# Side-chain preferences of a minibinder against an EthD family reductase

The binder covers a mixed surface on an EthD family reductase from Pseudomonadota: a hydrophobic patch where strands meet a helix, a stretch of exposed backbone, and a loop with a proline between charged residues. Two helices of the 71-residue minibinder face this surface. All structures and binding effects described here are computed predictions, not experimental measurements.

Target sequence: MIKLIVAIHRRPDMSPEAFHTHWRTQHAALVKNNPATQKYVRKYVQCHTTAESYAQGEAAFDGTAELWFDSAADRDAFFSDPDYLTHIQPDESRFADMTRTVFFVTEEEAVFECAVV

Starting binder: GPSPATRREIEKQRLLRRLRRNLRDVRRKGARHARSAKRKGDTSSDAKFQALMYDYRIQAAKDMVAEAEAL

The two are predicted to dock like this:
Amino acid sequence: MIKLIVAIHRRPDMSPEAFHTHWRTQHAALVKNNPATQKYVRKYVQCHTTAESYAQGEAAFDGTAELWFDSAADRDAFFSDPDYLTHIQPDESRFADMTRTVFFVTEEEAVFECAVV
Amino acid sequence: GPSPATRREIEKQRLLRRLRRNLRDVRRKGARHARSAKRKGDTSSDAKFQALMYDYRIQAAKDMVAEAEAL
């Protein structure tokens, strides 16, 4: 299993509020409901930079999209799938600055997980 | 101060300057990645994925410039 982290900067003409609202609502629904997502993505998580982080000047990004795939082949198939390209990809440019967005290919190492009480 | 129309034009030109700079920067990064992969003979899926993502990022940047030009 592999993990892709997409570190996202918002469009330069977009407020943080508009960015987080669009990403959390319209874009999240497009990702969740897409057949390509159901086929290839095992887990999808959005990390939203907090209002406190913006206020403190500590916002390195506006957020991250974290995607888990069973393999690099499944990752590559997802990003080449006609359903992704037709319905998800065009919406990304409505809120993300793709010139500043970074695609970080990783492997997770589960070092510790606290038992739930 | 300037009229509302003049303020909108100033903001448009400031946005265009920023977007065009960002486009040049991502093109430069993509070209550097391609040259490095070629020099190293790197044909891994990760290298190909990044190349594809640079192509997408460059096209998205071009589309953003075109959108701003139409304002």

Each candidate is made from, and compared with, the template, meaning the best design so far. Residues belong to the binder unless assigned to the target.

## The proline loop and the hydrophobic patch

R18M/A60M appears to impair predicted binding. Met18 keeps the contact with target Pro12 and removes a positive charge near target Arg100. Met60 reaches target Ser93 as well as the target Met98 that alanine already touches. Position 60 may have little room, although neither change is tested alone.

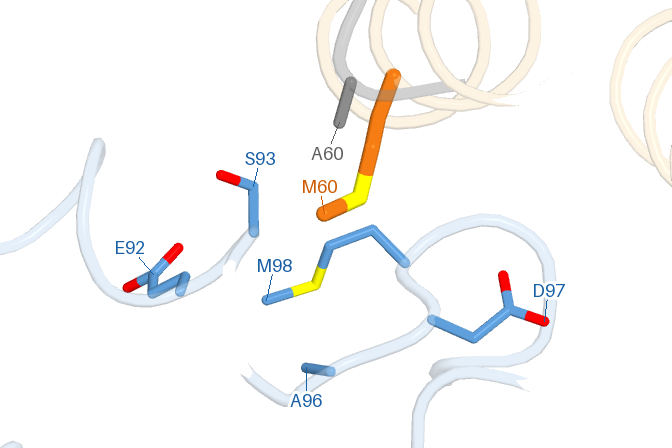
A60M beside target Ser93 and Met98, with the old side chain gray, the new one orange and target residues blue. Dashes in these pictures mark polar contacts in a single prediction; a bond that most other predictions lack is treated as absent in the text.

With L15K/E67N, modelled binding holds steady, and the template is retained. Lys15 trades leucine's packing against target Pro12 for a glancing contact with target Asp13, and Asn67 drops the salt bridge to target Arg11. Neither original contact seems essential.

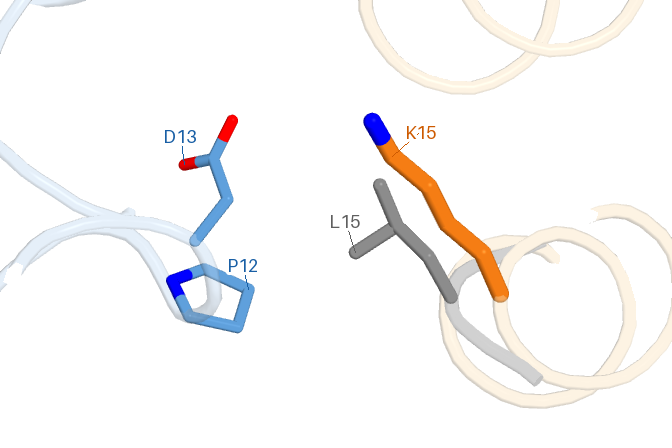
L15K beside target Pro12 and Asp13.

Owing to L15S/D46Y, the complex is predicted to weaken greatly. Ser15 leaves target Pro12, while Tyr46 still touches target Val105 but cannot replace aspartate's salt bridge to target Arg75. Since losing Leu15 is tolerated in the preceding candidate, position 46 is the likelier cause.

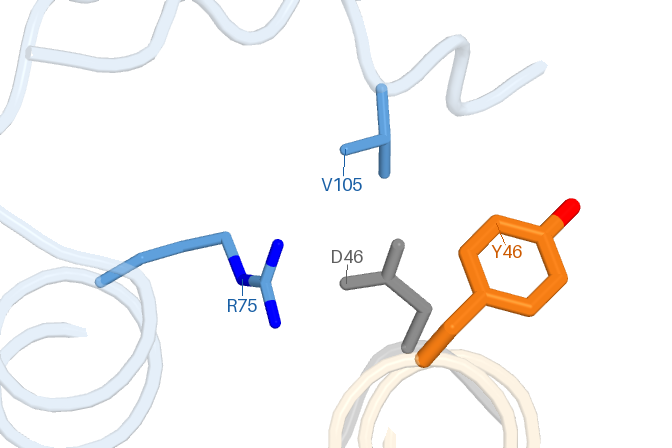
D46Y beside target Arg75 and Val105.

The computed outcome of M53Y/A61Y for target engagement is a large loss. In the template, Met53 rests against target Phe79 and Phe103, and Ala61 grazes target Thr99. The candidate has no reliable bound arrangement, so crowding by two bulky rings is only a plausible explanation.

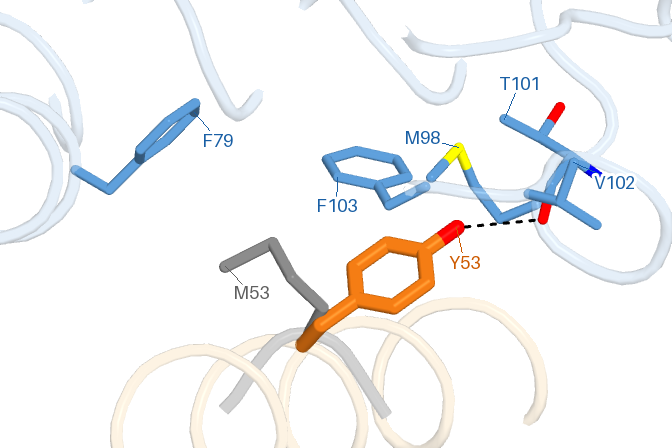
M53Y beside target Phe79 and Phe103.

Introduced into the binder, R18I/L19N improves predicted affinity, and both changes enter the template. Ile18 keeps the contact with target Pro12 without placing a like charge near target Arg100, whereas Asn19 largely withdraws from that proline. Arg14 gains a hydrogen bond to the proline's backbone, and Ala61 settles against target Thr99. Relief of repulsion may contribute, although it does not suffice in R18M/A60M.

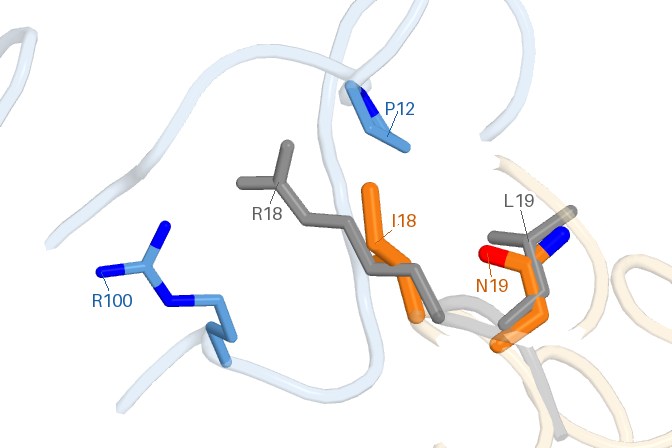
R18I/L19N beside target Pro12 and Arg100.

For the I18V/E67R variant, expected binding strength shrinks. The smaller Val18 still touches target Pro12, but Arg67 turns the salt bridge with target Arg11 into a pairing of positive charges. Given the tolerance of asparagine here, repulsion probably matters more than the missing bridge.

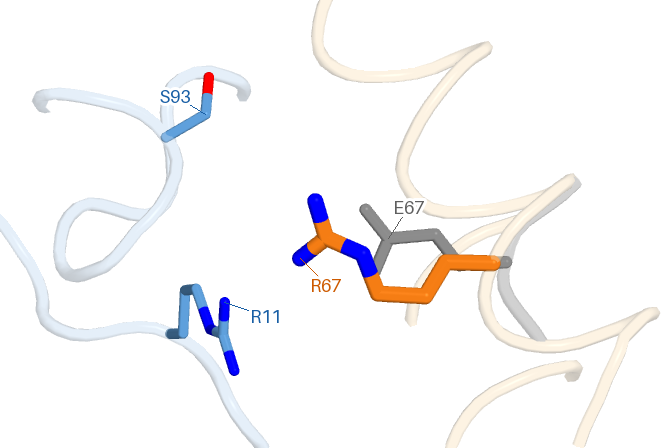
E67R beside target Arg11 and Ser93.

## The face of the second helix

N19I/M53V appears to have essentially no effect on predicted binding and is not carried forward. Ile19 restores packing against target Pro12, while the shorter Val53 keeps target Phe103 but loses target Phe79. Arg14 and Asn22 each lose a hydrogen bond, so gains and losses may cancel.

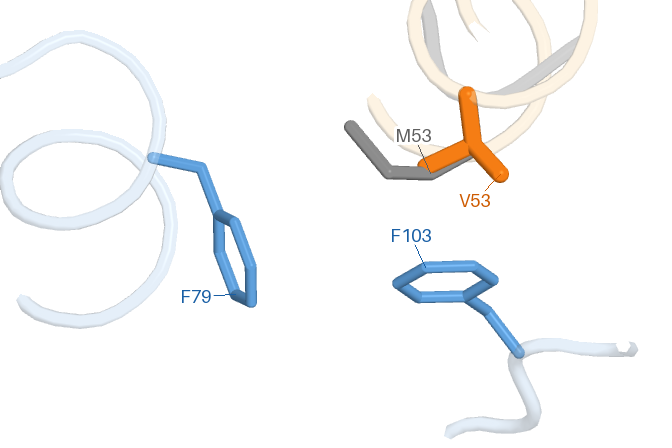
M53V beside target Phe79 and Phe103.

With R14K/A60G, computed binding weakens. Lys14 lacks arginine's hydrogen bond to the backbone of target Pro12, and Leu15 and Ile18 also leave that proline. Without alanine's methyl group, Gly60 scarcely reaches target Met98. Either loss could account for the decline.

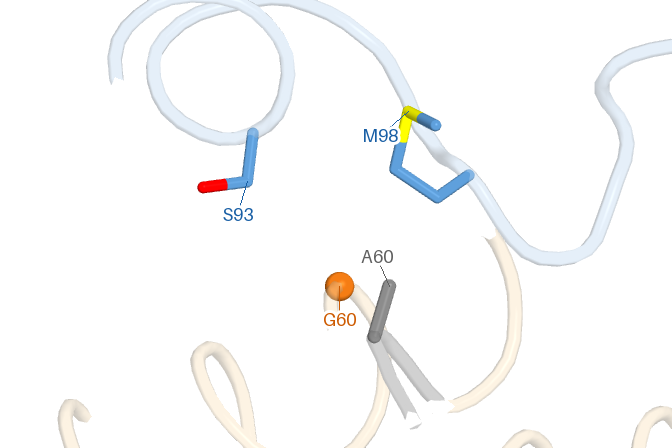
A60G beside target Ser93 and Met98.

Owing to Q50M/M64R, the modelled complex weakens. Met50 lies against target Phe103 but cannot donate glutamine's hydrogen bond to its backbone. Arg64 gives up methionine's contact with target Pro12 and brings a positive charge near target Arg11.

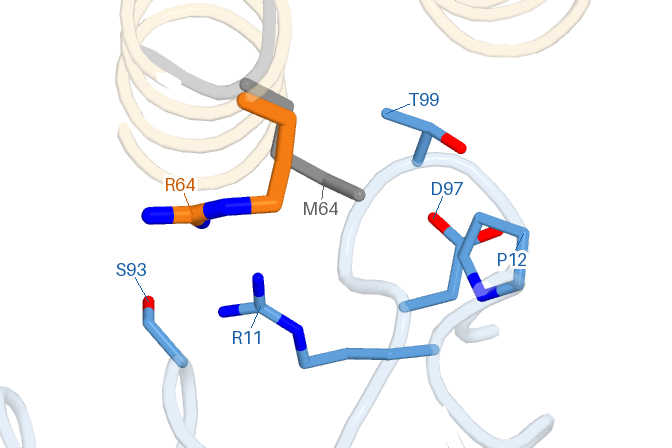
M64R beside target Arg11 and Pro12.

The predicted outcome of S45N/Y56T is a large loss of target engagement. Position 45 only brushes the target before and after. Tyr56 lies against target Gln89 and Met98 and hydrogen-bonds to target Glu92, whereas threonine hardly reaches even the glutamine. Lost reach at position 56 is the likely cause.

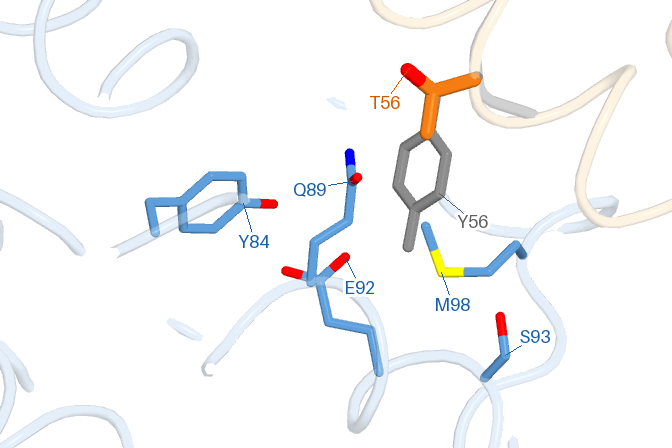
Y56T beside target Gln89, Glu92 and Met98.

Introduced into the binder, I18Y/F49A severely compromises expected affinity. Tyrosine adds bulk where Ile18 meets target Pro12, and alanine removes the ring seated among target Leu4, Arg75, Phe79, Phe103 and Val105. Losing this hydrophobic anchor is a plausible cause, but the candidate cannot be placed on the target with confidence.

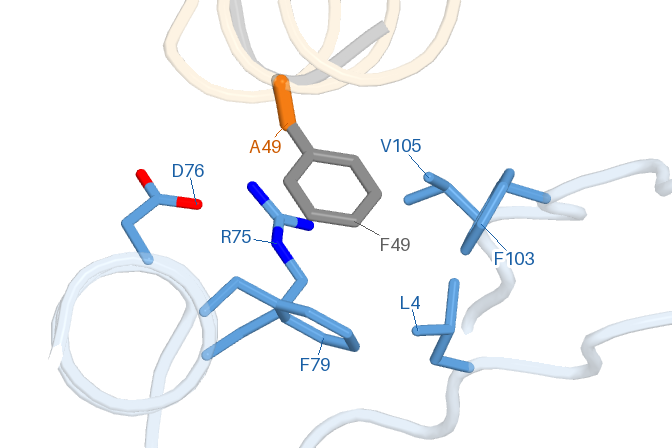
F49A, laid onto the template's pose, among target Leu4, Arg75, Phe79, Phe103 and Val105.

## The exposed backbone and its neighbors

For the I18V/N22I variant, predicted binding strength falls. Ile22 still touches target Thr99 but cannot form asparagine's hydrogen bonds to it and to target Asp97. Val18, Leu15 and Arg14 all disengage from target Pro12, suggesting a looser first helix.

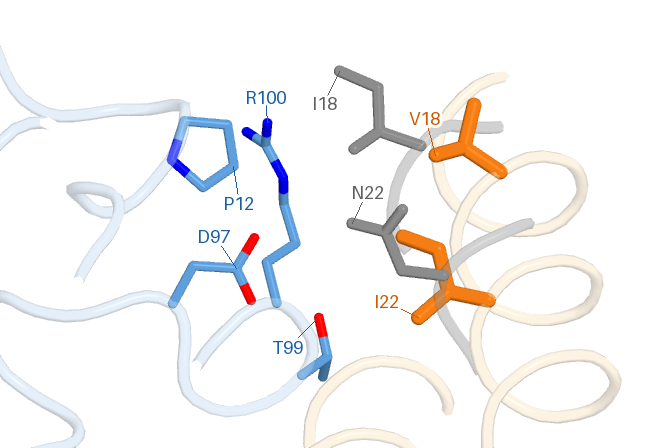
I18V/N22I beside target Pro12, Asp97 and Thr99.

Y56N/R57L appears to impair modelled binding severely. Asn56 offers a hydrogen bond to target Gln89 in place of tyrosine's broad contact. Leu57 preserves packing but forfeits arginine's hydrogen bonds to the backbone of target Met98, Thr99 and Thr101, possibly covering polar groups without satisfying them.

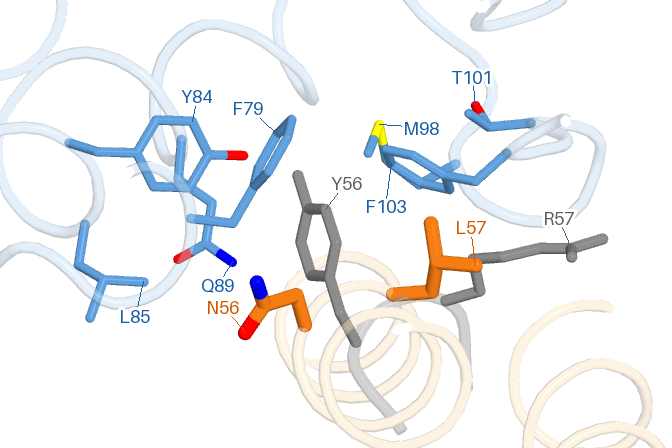
Y56N/R57L beside target Gln89, Met98, Thr101 and Phe103.

With R57Q/A61G, predicted binding improves greatly, and this candidate becomes the template. Gln57 retains hydrogen bonds to the backbone of target Met98 and Thr101, along with packing against target Met98 and Phe103. Around target Thr99, position 57 loses its hydrogen bond, Gly61 nearly loses contact and Val26 gains it, while Asn22 shifts its packing to target Arg100. A compact neutral donor and a smaller neighbor may seat the helix better, but the contacts do not explain the size of the gain.

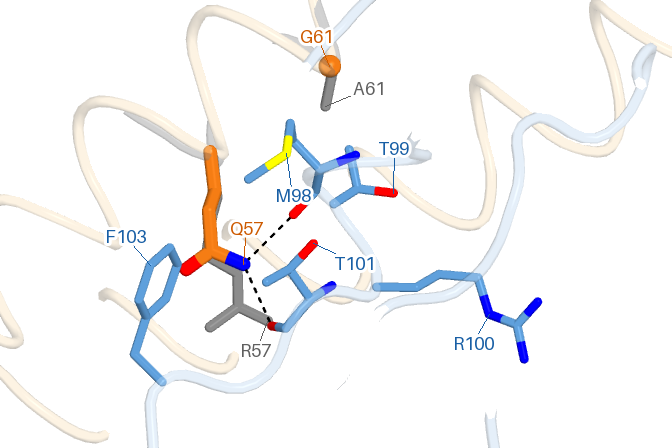
R57Q/A61G beside target Met98, Thr99, Thr101 and Phe103.

## The aromatic contacts and the flanking helix

Owing to D46W/F49M, the complex is expected to weaken. Trp46 lies against target Arg75 and Val105 but forms no salt bridge. Met49 touches only target Asp76 and Phe79, abandoning the strand residues that phenylalanine covers. A flexible chain seems to fill this patch less well than a ring.

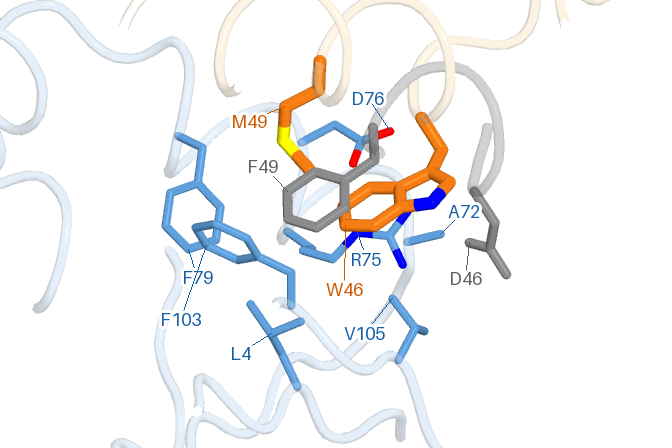
D46W/F49M beside target Arg75, Asp76, Phe79 and Val105.

The modelled outcome of I18W/N22Y for engagement is a large loss. Trp18 stays on target Pro12, while Tyr22 exchanges the hydrogen bond to target Asp97 for packing against target Met98 and Thr99. The binder shifts, and Arg14 and Leu15 lose their loop contacts, suggesting that the rings are too large for the original fit.

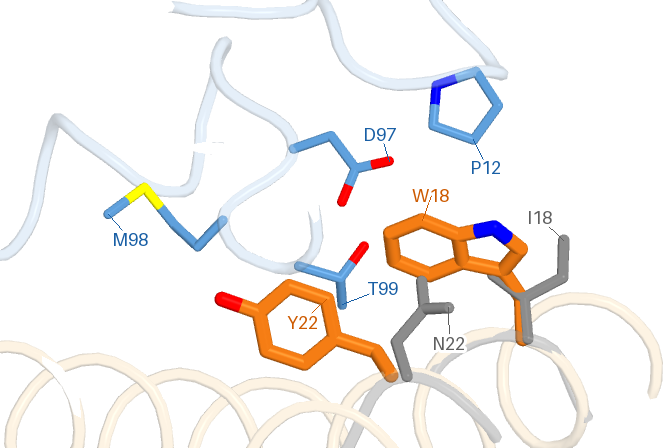
I18W/N22Y beside target Pro12, Asp97, Met98 and Thr99, with the old binder laid onto the new pose.

Introduced into the binder, Y56R/M64R roughly conserves predicted affinity, and the template stands. Arg56 replaces tyrosine's contacts with a hydrogen bond to the backbone of target Phe79. Arg64 leaves target Pro12 and Asp97 and again approaches target Arg11, but now hydrogen-bonds to the backbone of target Ser93 and Ala96. These bonds may offset the repulsion and lost packing.

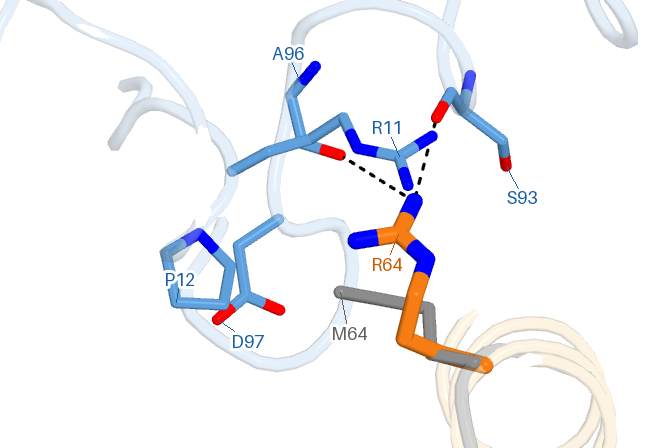
M64R beside target Arg11, Ser93 and Ala96.

For the Y56A/Q57L variant, computed binding strength shrinks sharply. Ala56 keeps only a faint contact with target Gln89, and Leu57 again packs without bonding to the backbone of target Met98 and Thr101. As with Y56N/R57L, the costs of a short residue at 56 and a nonpolar one at 57 cannot be separated.

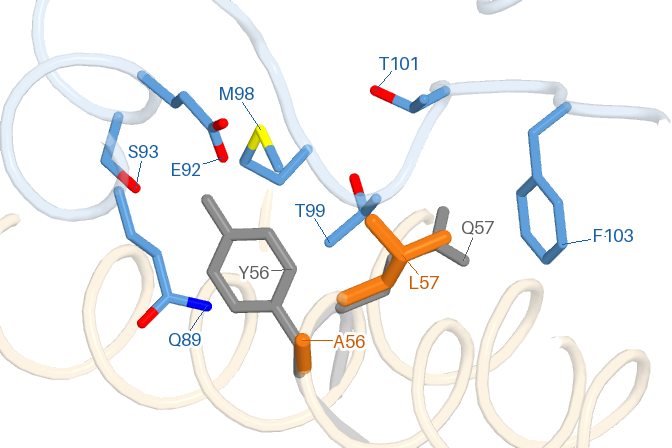
Y56A/Q57L beside target Gln89, Glu92, Met98 and Thr101.

## The interface as a whole

The best design carries R18I/L19N/R57Q/A61G and is predicted to bind far better than the starting binder, with a confidently modelled interface.

Final binder: GPSPATRREIEKQRLLRINRRNLRDVRRKGARHARSAKRKGDTSSDAKFQALMYDYQIQAGKDMVAEAEAL

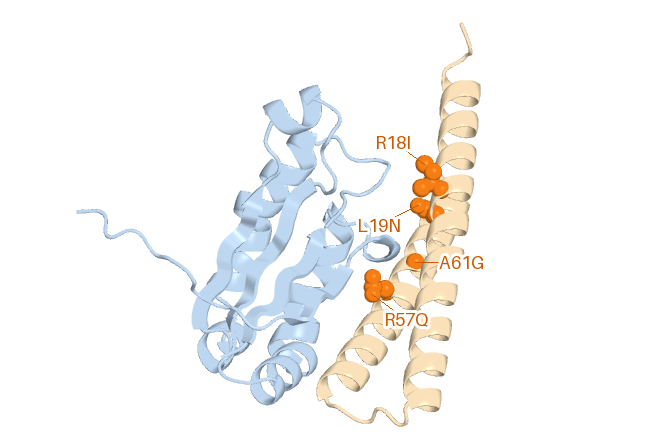
The final complex, with the target pale blue, the binder pale orange and side chains that differ from the start as orange spheres.

The predictions favor an interface carried mainly by the second helix. Phe49 fills the hydrophobic patch, supported by a moderately sized nonpolar residue at 53, and Asp46 pairs with target Arg75. Gln50 and Gln57 donate hydrogen bonds to the target's backbone, with Gln57 favored in combination with Gly61. Alanine suits position 60, and position 56 appears to need a long side chain able to hydrogen-bond: tyrosine, or arginine when paired with Arg64. On the first helix, the favored arrangement places Ile18, accompanied by Asn19, against target Pro12, and Asn22 beside target Asp97.

Because the changes come in pairs, individual preferences remain inferences. The predictions argue against large rings at 18, 22, 46, 53 and 61, short side chains at 49 and 56, leucine at 57, and a positive charge at 67 facing target Arg11.